How does a small helical protein grip a surface where charged side chains, well served by water, lie beside nonpolar groups and exposed loop backbone? Any polar group it covers needs a partner to replace that water, and any nonpolar patch needs a matching shape. The surface here belongs to a family IA HAD hydrolase from Stomatobaculum, and the binder is a 66-residue minibinder.

Target sequence: MIKAIIFDLDDTLYNFKAAQRAGADAWAAYAKEQFQLPEEQTRREIEALIAEQAEKMGPIAASHNRVLRAELWLAKRNLPVFPHATALAERYWQALLDAMVPQEGAVEMLRDLQMRGFLIGIGTNMTAYVQYKKIEKLGLGDIVDFIVTSEECGVDKPLRHFFKYSAKKANETLARAGRAERIEMNEILFVGDSVKHDLEGAHAAKMQALLFDPENAHPEEEERIQRFSELPEVLKRLSAEM

Starting binder sequence: MTSEEKIKKAKELLKRYSSDKEIRLILERLLEILESSDEGNEASQERIDDLFEDAIDMGEKWEREQ

Folding the sequences together gives this model.
Amino acid sequence: MIKAIIFDLDDTLYNFKAAQRAGADAWAAYAKEQFQLPEEQTRREIEALIAEQAEKMGPIAASHNRVLRAELWLAKRNLPVFPHATALAERYWQALLDAMVPQEGAVEMLRDLQMRGFLIGIGTNMTAYVQYKKIEKLGLGDIVDFIVTSEECGVDKPLRHFFKYSAKKANETLARAGRAERIEMNEILFVGDSVKHDLEGAHAAKMQALLFDPENAHPEEEERIQRFSELPEVLKRLSAEM
Amino acid sequence: MTSEEKIKKAKELLKRYSSDKEIRLILERLLEILESSDEGNEASQERIDDLFEDAIDMGEKWEREQ
Repeated sequence: MIKAIIFDLDDTLYNFKAAQRAGADAWAAYAKEQFQLPEEQTRREIEALIAEQAEKMGPIAASHNRVLRAELWLAKRNLPVFPHATALAERYWQALLDAMVPQEGAVEMLRDLQMRGFLIGIGTNMTAYVQYKKIEKLGLGDIVDFIVTSEECGVDKPLRHFFKYSAKKANETLARAGRAERIEMNEILFVGDSVKHDLEGAHAAKMQALLFDPENAHPEEEERIQRFSELPEVLKRLSAEM
Repeated sequence: MTSEEKIKKAKELLKRYSSDKEIRLILERLLEILESSDEGNEASQERIDDLFEDAIDMGEKWEREQ
């Protein structure tokens, strides 16, 4: 029986792809205002840095840190890092936060799971501060029981330590609430939009996993949903099989 | 295993699997932790063990798929 459900945040509970475009636009606007640089070229340059930062910093939260990305960008352009690195990161995140829209049906689904007694967590590859702000912006603070960021546990998904850390934090959350029950790895359902990071990562750590695939990019995948309204039927099926 | 033995093992795995970018990055992270860590920390040891397990499993899969 599933007792805890852990959700990826970006592109699962809200449309990160759309919201990050607002962040990129704000960065590019700052660069135009401060340095007279073309906005479209700036957007292309910061997009290219995603892979470079990941290769430089590895499968850890530092590879997602926008202050560090801004430093890389400023250095390549031979521009002053101070105060521009923090200004760029702040403009990026504020615009992203302002542009966030919850994924259709996500908040309703989370409230239903809460009413059914599931322990609800977030598991996400990112620095902690901004992911806490995203949870607050989405109005999820009274629903989510715990969050794990890759910053806290020291590695990104799909590395198995992330998932083991998440299970440990789920049980610590129960203990702090005065509950004696212990949740096993196979009693946790991990739900996310990435086959590699969420589905395969959770399976390697012996969790149950479910792909959120609203655009039907993976029709061959057996463990998937396209809408959160499908989740209750999946949970019923998993309980019958367990 | 001692710290030196773990570092040697991680370097051997890196030599064997470095042509795969993802496995290489995992092993590089593992070496960073091993070369900088306080070896007495149980939480660090759990992360080290998990990273070795990931690298070995992924390397074995990579070899089967060659």

All structures and verdicts on binding come from computed interfaces, and none has been checked by experiment. Each round makes one substitution in the reference, the best design so far.

What happens with p.Asp50Gln, given that Asp50, on binder helix 3, rests against the target's Arg160, His161 and Lys164, with a hydrogen bond to His161 and a salt bridge to Lys164?

The substitution is predicted to destabilize the complex severely and is discarded. The binder can no longer be placed reliably, so its new contacts are unknown. Glutamine is longer and neutral, and probably cannot stand in for a carboxylate in this basic patch.

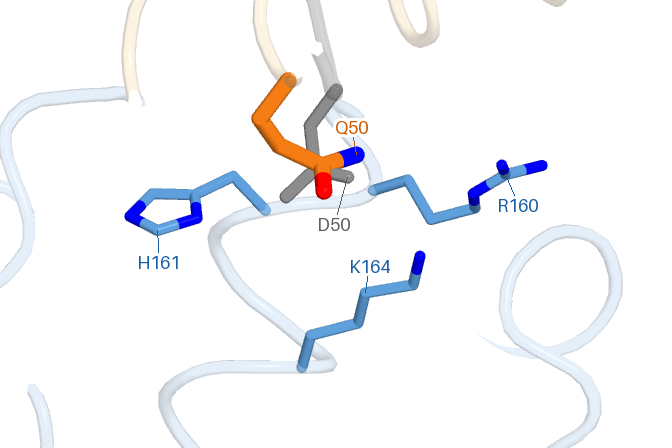
The p.Asp50Gln site, with the old side chain gray, the new one orange, and target Arg160, His161 and Lys164 blue. Each close-up shows one of several predicted models, with close polar atoms joined by dashes; the description keeps to bonds found in a majority of the models.

Binder Leu51, on helix 3, only grazes target Val155 and Leu159. What does p.Leu51Ala do?

It is predicted to weaken binding greatly, so leucine stays. Ala51 has no lasting target contact, and a new salt bridge from binder Lys61 to target Glu200 does not compensate. The contacts explain little here, though leucine may fill space that supports the binder's helices.

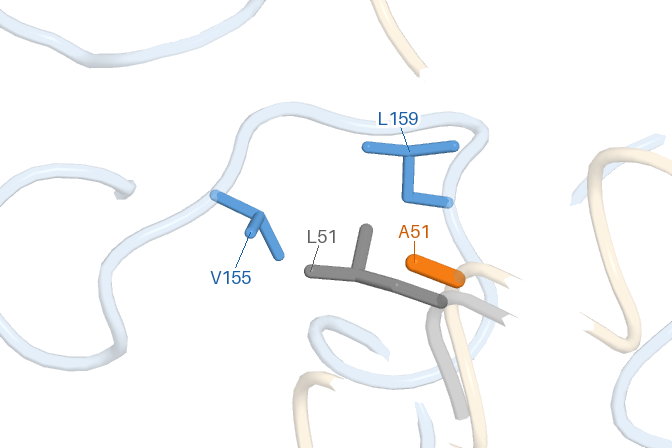
The p.Leu51Ala substitution beside target Val155 and Leu159.

On binder helix 2, Leu25 leans against target Glu55. How does the isomeric swap p.Leu25Ile fare?

It is inferior by the score and is dropped. Ile25 touches both Glu55 and Gly58 of the target, so lost contact is not the explanation. Branching at the beta carbon may suit this helical position poorly.

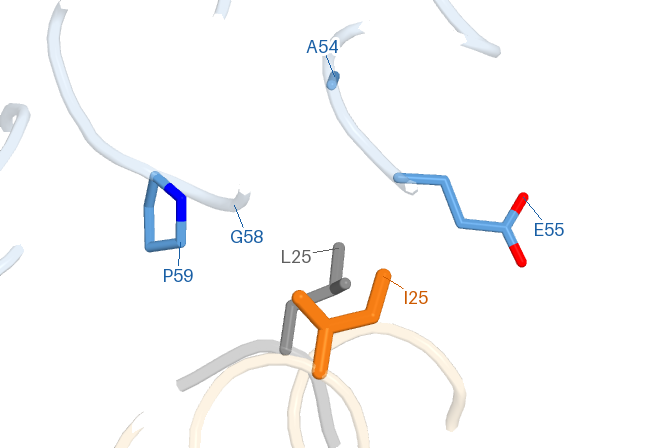
The p.Leu25Ile site with target Ala54, Glu55, Gly58 and Pro59.

Binder Glu53, on helix 3, lies against target Arg160 and forms a salt bridge with it. What follows from shortening it with p.Glu53Asp?

The change is predicted to be tolerated, but the reference stands. Asp53 still touches Arg160 without the salt bridge, perhaps at little cost because binder Asp54 and Asp57 also pair with that arginine.

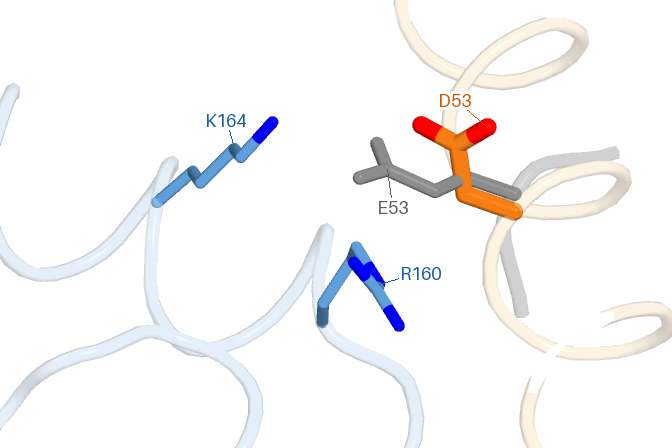
The p.Glu53Asp substitution near target Arg160 and Lys164.

What is the effect of p.Arg24Met, where the arginine on binder helix 2 forms a salt bridge with target Glu55?

This is predicted to be highly damaging, and arginine is retained. Met24 finds no steady partner on the target. Methionine is long and flexible but uncharged, which suggests that the charge is what matters here.

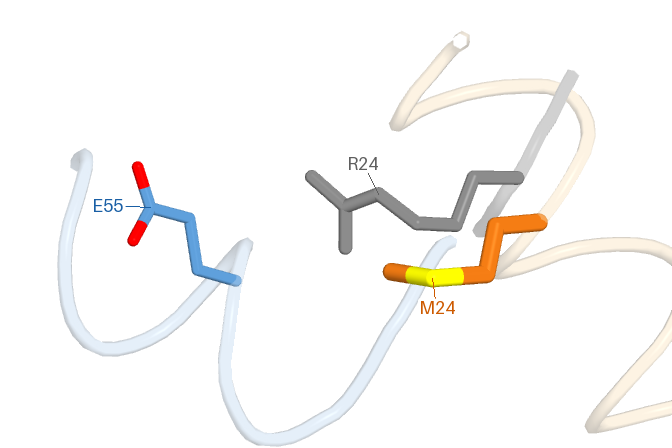
The p.Arg24Met site with target Glu55.

Arg29, on binder helix 2, contacts target Ile60 and hydrogen-bonds to the backbone of target Gly154. How does p.Arg29Tyr compare?

Tyrosine is predicted to strengthen binding, and this design becomes the reference. Tyr29 preserves both interactions and also rests on target Pro59. Its ring probably fits the nonpolar loop residues better, while its hydroxyl can supply the hydrogen bond.

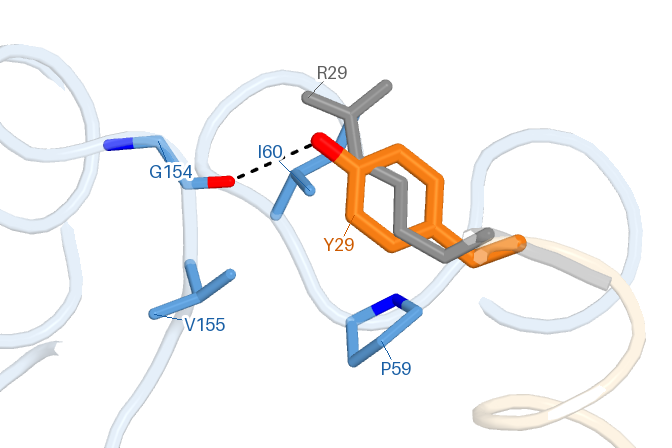
The p.Arg29Tyr substitution among target Pro59, Ile60, Gly154 and Val155.

What does p.Asp50Thr do to a binder whose Asp50 engages target Arg160, His161 and Lys164?

It is predicted to impair binding severely and is not kept. No trustworthy arrangement of the complex emerges. Compact threonine shares the fate of the longer glutamine, pointing to the missing negative charge as a likely common cause.

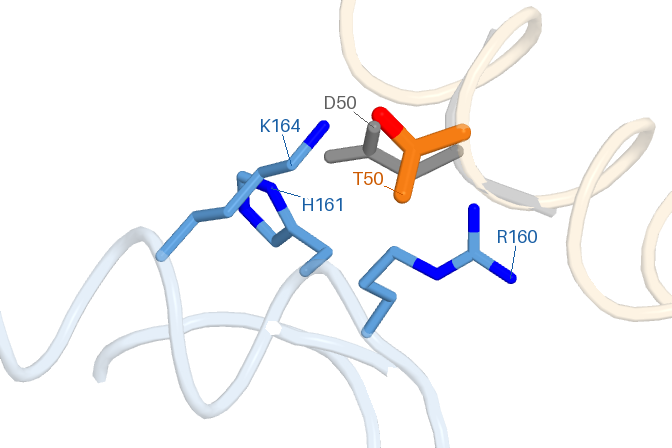
The p.Asp50Thr site with target Arg160, His161 and Lys164.

Binder Asp54, on helix 3, touches target Leu159 and Arg160, forming a salt bridge to the arginine and a hydrogen bond to its backbone. What comes of p.Asp54Ser?

The design is far inferior by the score, and aspartate stays. The modelled complex is too uncertain for contacts to be read. A short, neutral serine probably cannot satisfy both the backbone and the side chain of Arg160.

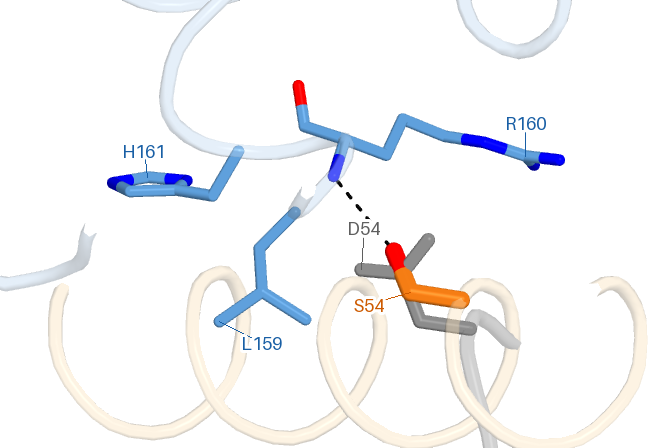
The p.Asp54Ser substitution beside target Leu159, Arg160 and His161.

With Tyr29 now in the binder, and Glu53 still touching and charge-paired with target Arg160, how does p.Glu53Asp turn out?

Predicted binding is again about the same, and glutamate remains. Asp53 keeps the contact but gives up the salt bridge, supporting the idea that this particular bridge is dispensable.

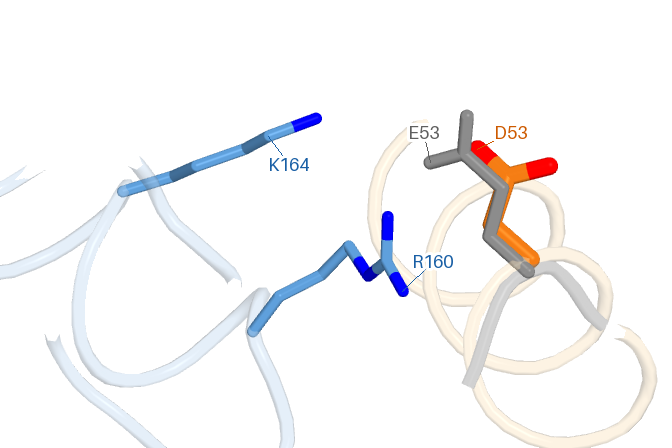
The p.Glu53Asp site with target Arg160 and Lys164.

Farther along binder helix 3, Asp57 also forms a salt bridge with target Arg160. What does p.Asp57Gly bring?

It is predicted to destabilize the complex and is set aside. Gly57 makes no persistent target contact. The lost charge pair may be responsible, as may glycine's tendency to loosen helices.

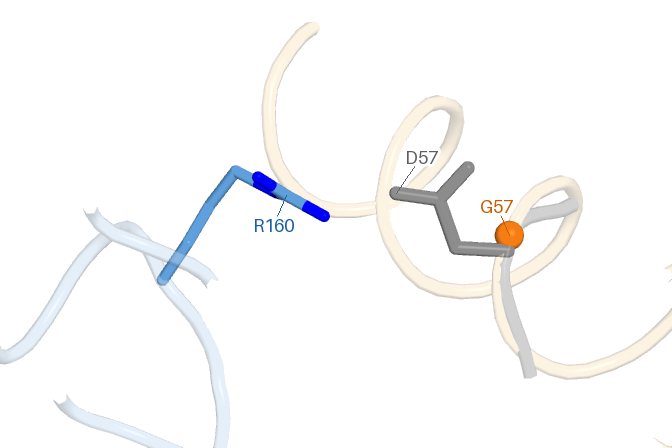
The p.Asp57Gly substitution near target Arg160.

What if binder Leu51, which just brushes target Val155 and Leu159, is enlarged by p.Leu51Phe?

The larger residue is predicted to weaken binding sharply, leaving the reference as it is. Phe51 presses on both target residues, but binder Tyr29 loses its hydrogen bond to target Gly154. The ring may push the neighboring interface out of register. Together with the alanine result, this suggests a space sized for leucine.

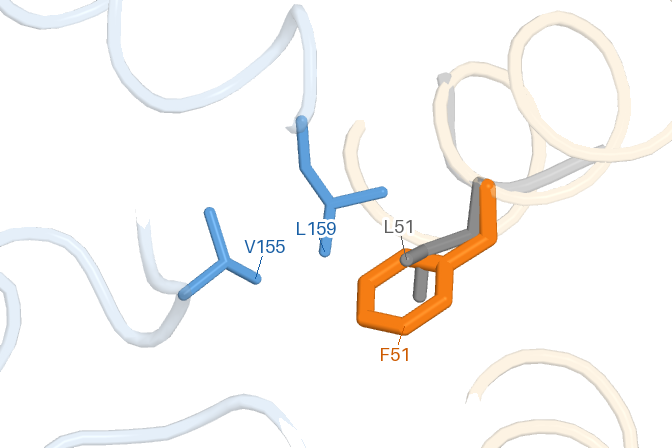
The p.Leu51Phe site with target Val155 and Leu159.

In the reference, Arg47 on binder helix 3 lies against target Gly154, Val155 and His161. How does p.Arg47Leu fare?

The substitution is predicted to be advantageous and joins Tyr29 in the new reference. Leu47 contacts Val155 and His161 but not Gly154, and binder Tyr29 now reaches Val155 too. Leucine plausibly offers the valine a better nonpolar partner while removing a positive charge near the target's basic patch.

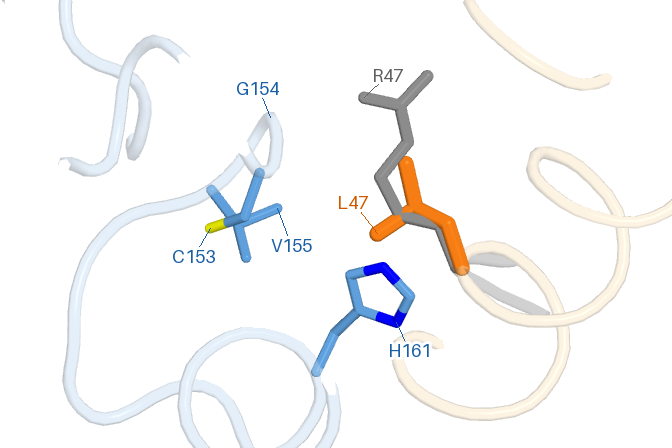
The p.Arg47Leu substitution beside target Cys153, Gly154, Val155 and His161.

Binder Leu25 still rests on target Glu55. What happens when p.Leu25Gln makes it polar?

Glutamine is predicted to be tolerated, though it is not adopted. Gln25 hydrogen-bonds to the backbone of target Ala54 and Glu55. Elsewhere, binder Lys21 gains contact with Glu55, and Tyr29 loses contact with target Pro59. These shifts may cancel, and glutamine, like leucine, lacks isoleucine's beta branch.

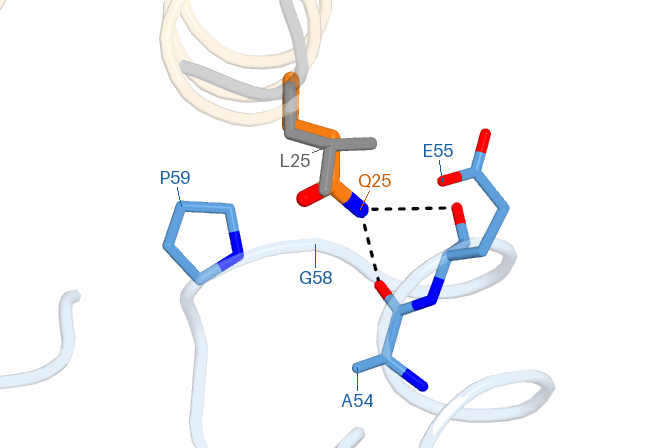
The p.Leu25Gln site with target Ala54, Glu55, Gly58 and Pro59.

Binder Tyr29 sits against target Pro59, Ile60 and Val155 and hydrogen-bonds to the Gly154 backbone. What does a different aromatic ring do in p.Tyr29Trp?

It is predicted to impair binding greatly, so tyrosine is retained. Trp29 keeps the nonpolar contacts but loses the hydrogen bond. New contacts from binder Glu22 to target Lys196 and from Leu51 to target Leu159 do not offset this, nor does a salt bridge from Lys61 to target Glu200. Both arginine and tyrosine bond to Gly154, so that bond probably matters, although tryptophan's bulk may also contribute.

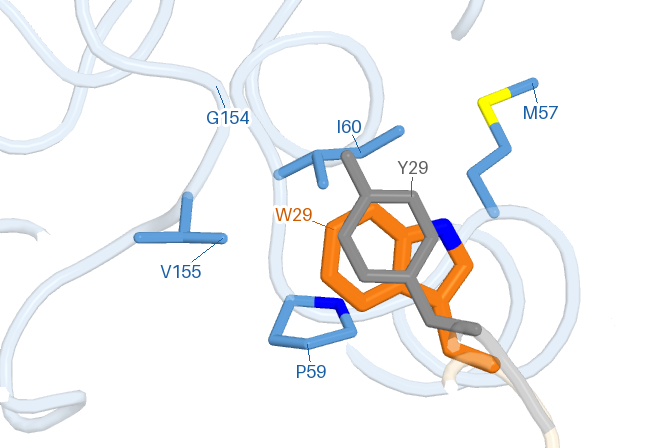
The p.Tyr29Trp substitution among target Met57, Pro59, Ile60, Gly154 and Val155.

What results from p.Glu22Asp, where the glutamate on binder helix 2 forms a salt bridge with target Lys196?

The two designs are about level by the score, and the reference is unchanged. Asp22 maintains the bridge, presumably because the flexible lysine can reach either acid.

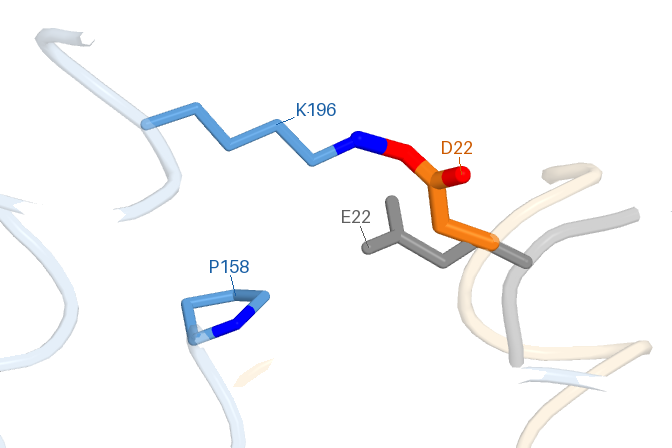
The p.Glu22Asp site with target Pro158 and Lys196.

Glu28, on binder helix 2, has no regular contact with the target. How does the charge reversal p.Glu28Lys play out?

It is predicted to be roughly neutral and is not carried forward. Lys28 forms a salt bridge with target Glu55, and binder Lys61 forms one with target Glu200. Such pairs may only just repay the cost of shedding water and ordering long side chains.

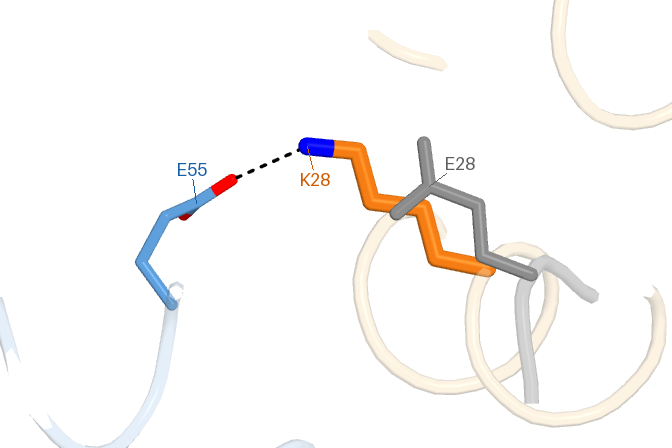
The p.Glu28Lys substitution near target Glu55.

What about p.Leu31Ile, at a binder helix 2 position with no steady hold on the target?

The predicted stability of the complex hardly moves, and leucine stays. Ile31 likewise makes no lasting contact, and the binder apparently accommodates either isomer here.

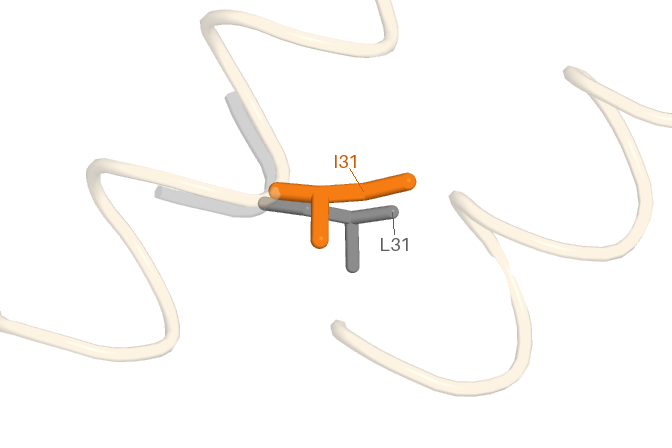
The p.Leu31Ile site, with no target residue near enough to draw.

Glu4, on binder helix 1, lacks a consistent target partner. What is the effect of p.Glu4Ala?

Alanine is predicted to be tolerated, without displacing the reference. Ala4 does not engage the target either, and a helix-friendly residue this far from the interface probably disturbs little.

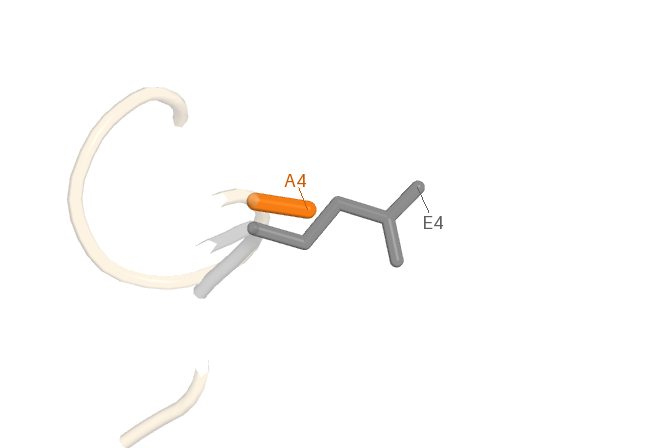
The p.Glu4Ala site, too far from the target for any of its residues to appear.

The best design overall is p.Arg29Tyr + p.Arg47Leu. It is far superior to the start by the score, and its interface is predicted with confidence.

Final binder sequence: MTSEEKIKKAKELLKRYSSDKEIRLILEYLLEILESSDEGNEASQELIDDLFEDAIDMGEKWEREQ

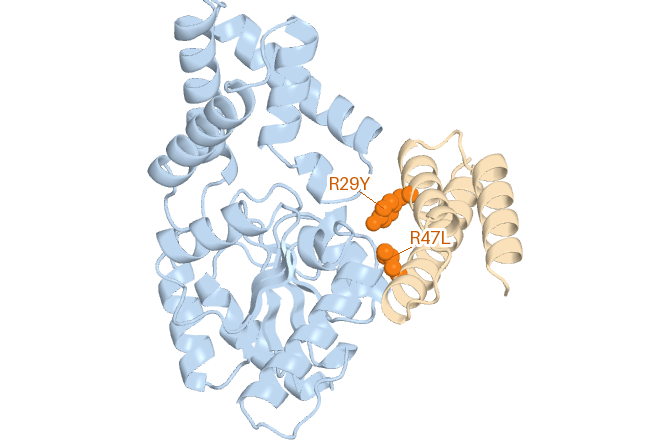
The whole final complex, with the target pale blue, the binder pale orange, and the side chains of p.Arg29Tyr + p.Arg47Leu as orange spheres.

Against this target, the predictions favor an acidic face on binder helix 3. Asp50 and Asp54 are central, meeting the target's Arg160, His161 and Lys164 patch, with support from Asp57. Either acid serves at position 53, as it does at position 22 on helix 2. Binder Glu46 pairs with target Lys168 and Ile26 touches target Leu159, but neither is tested. Opposite target Glu55, the preference is for a positive side chain at position 24 and for leucine or glutamine at 25.

At the target's loops, the predictions favor tyrosine at binder position 29, combining nonpolar contact with a hydrogen bond to target Gly154, and leucine at both 47 and 51. They argue against neutral replacements at 24, 50 or 54, glycine at 57, isoleucine at 25, tryptophan at 29, and a much smaller or larger residue at 51. Extra contacts alone need not improve predicted binding, least of all when the bond to Gly154 is lost along the way.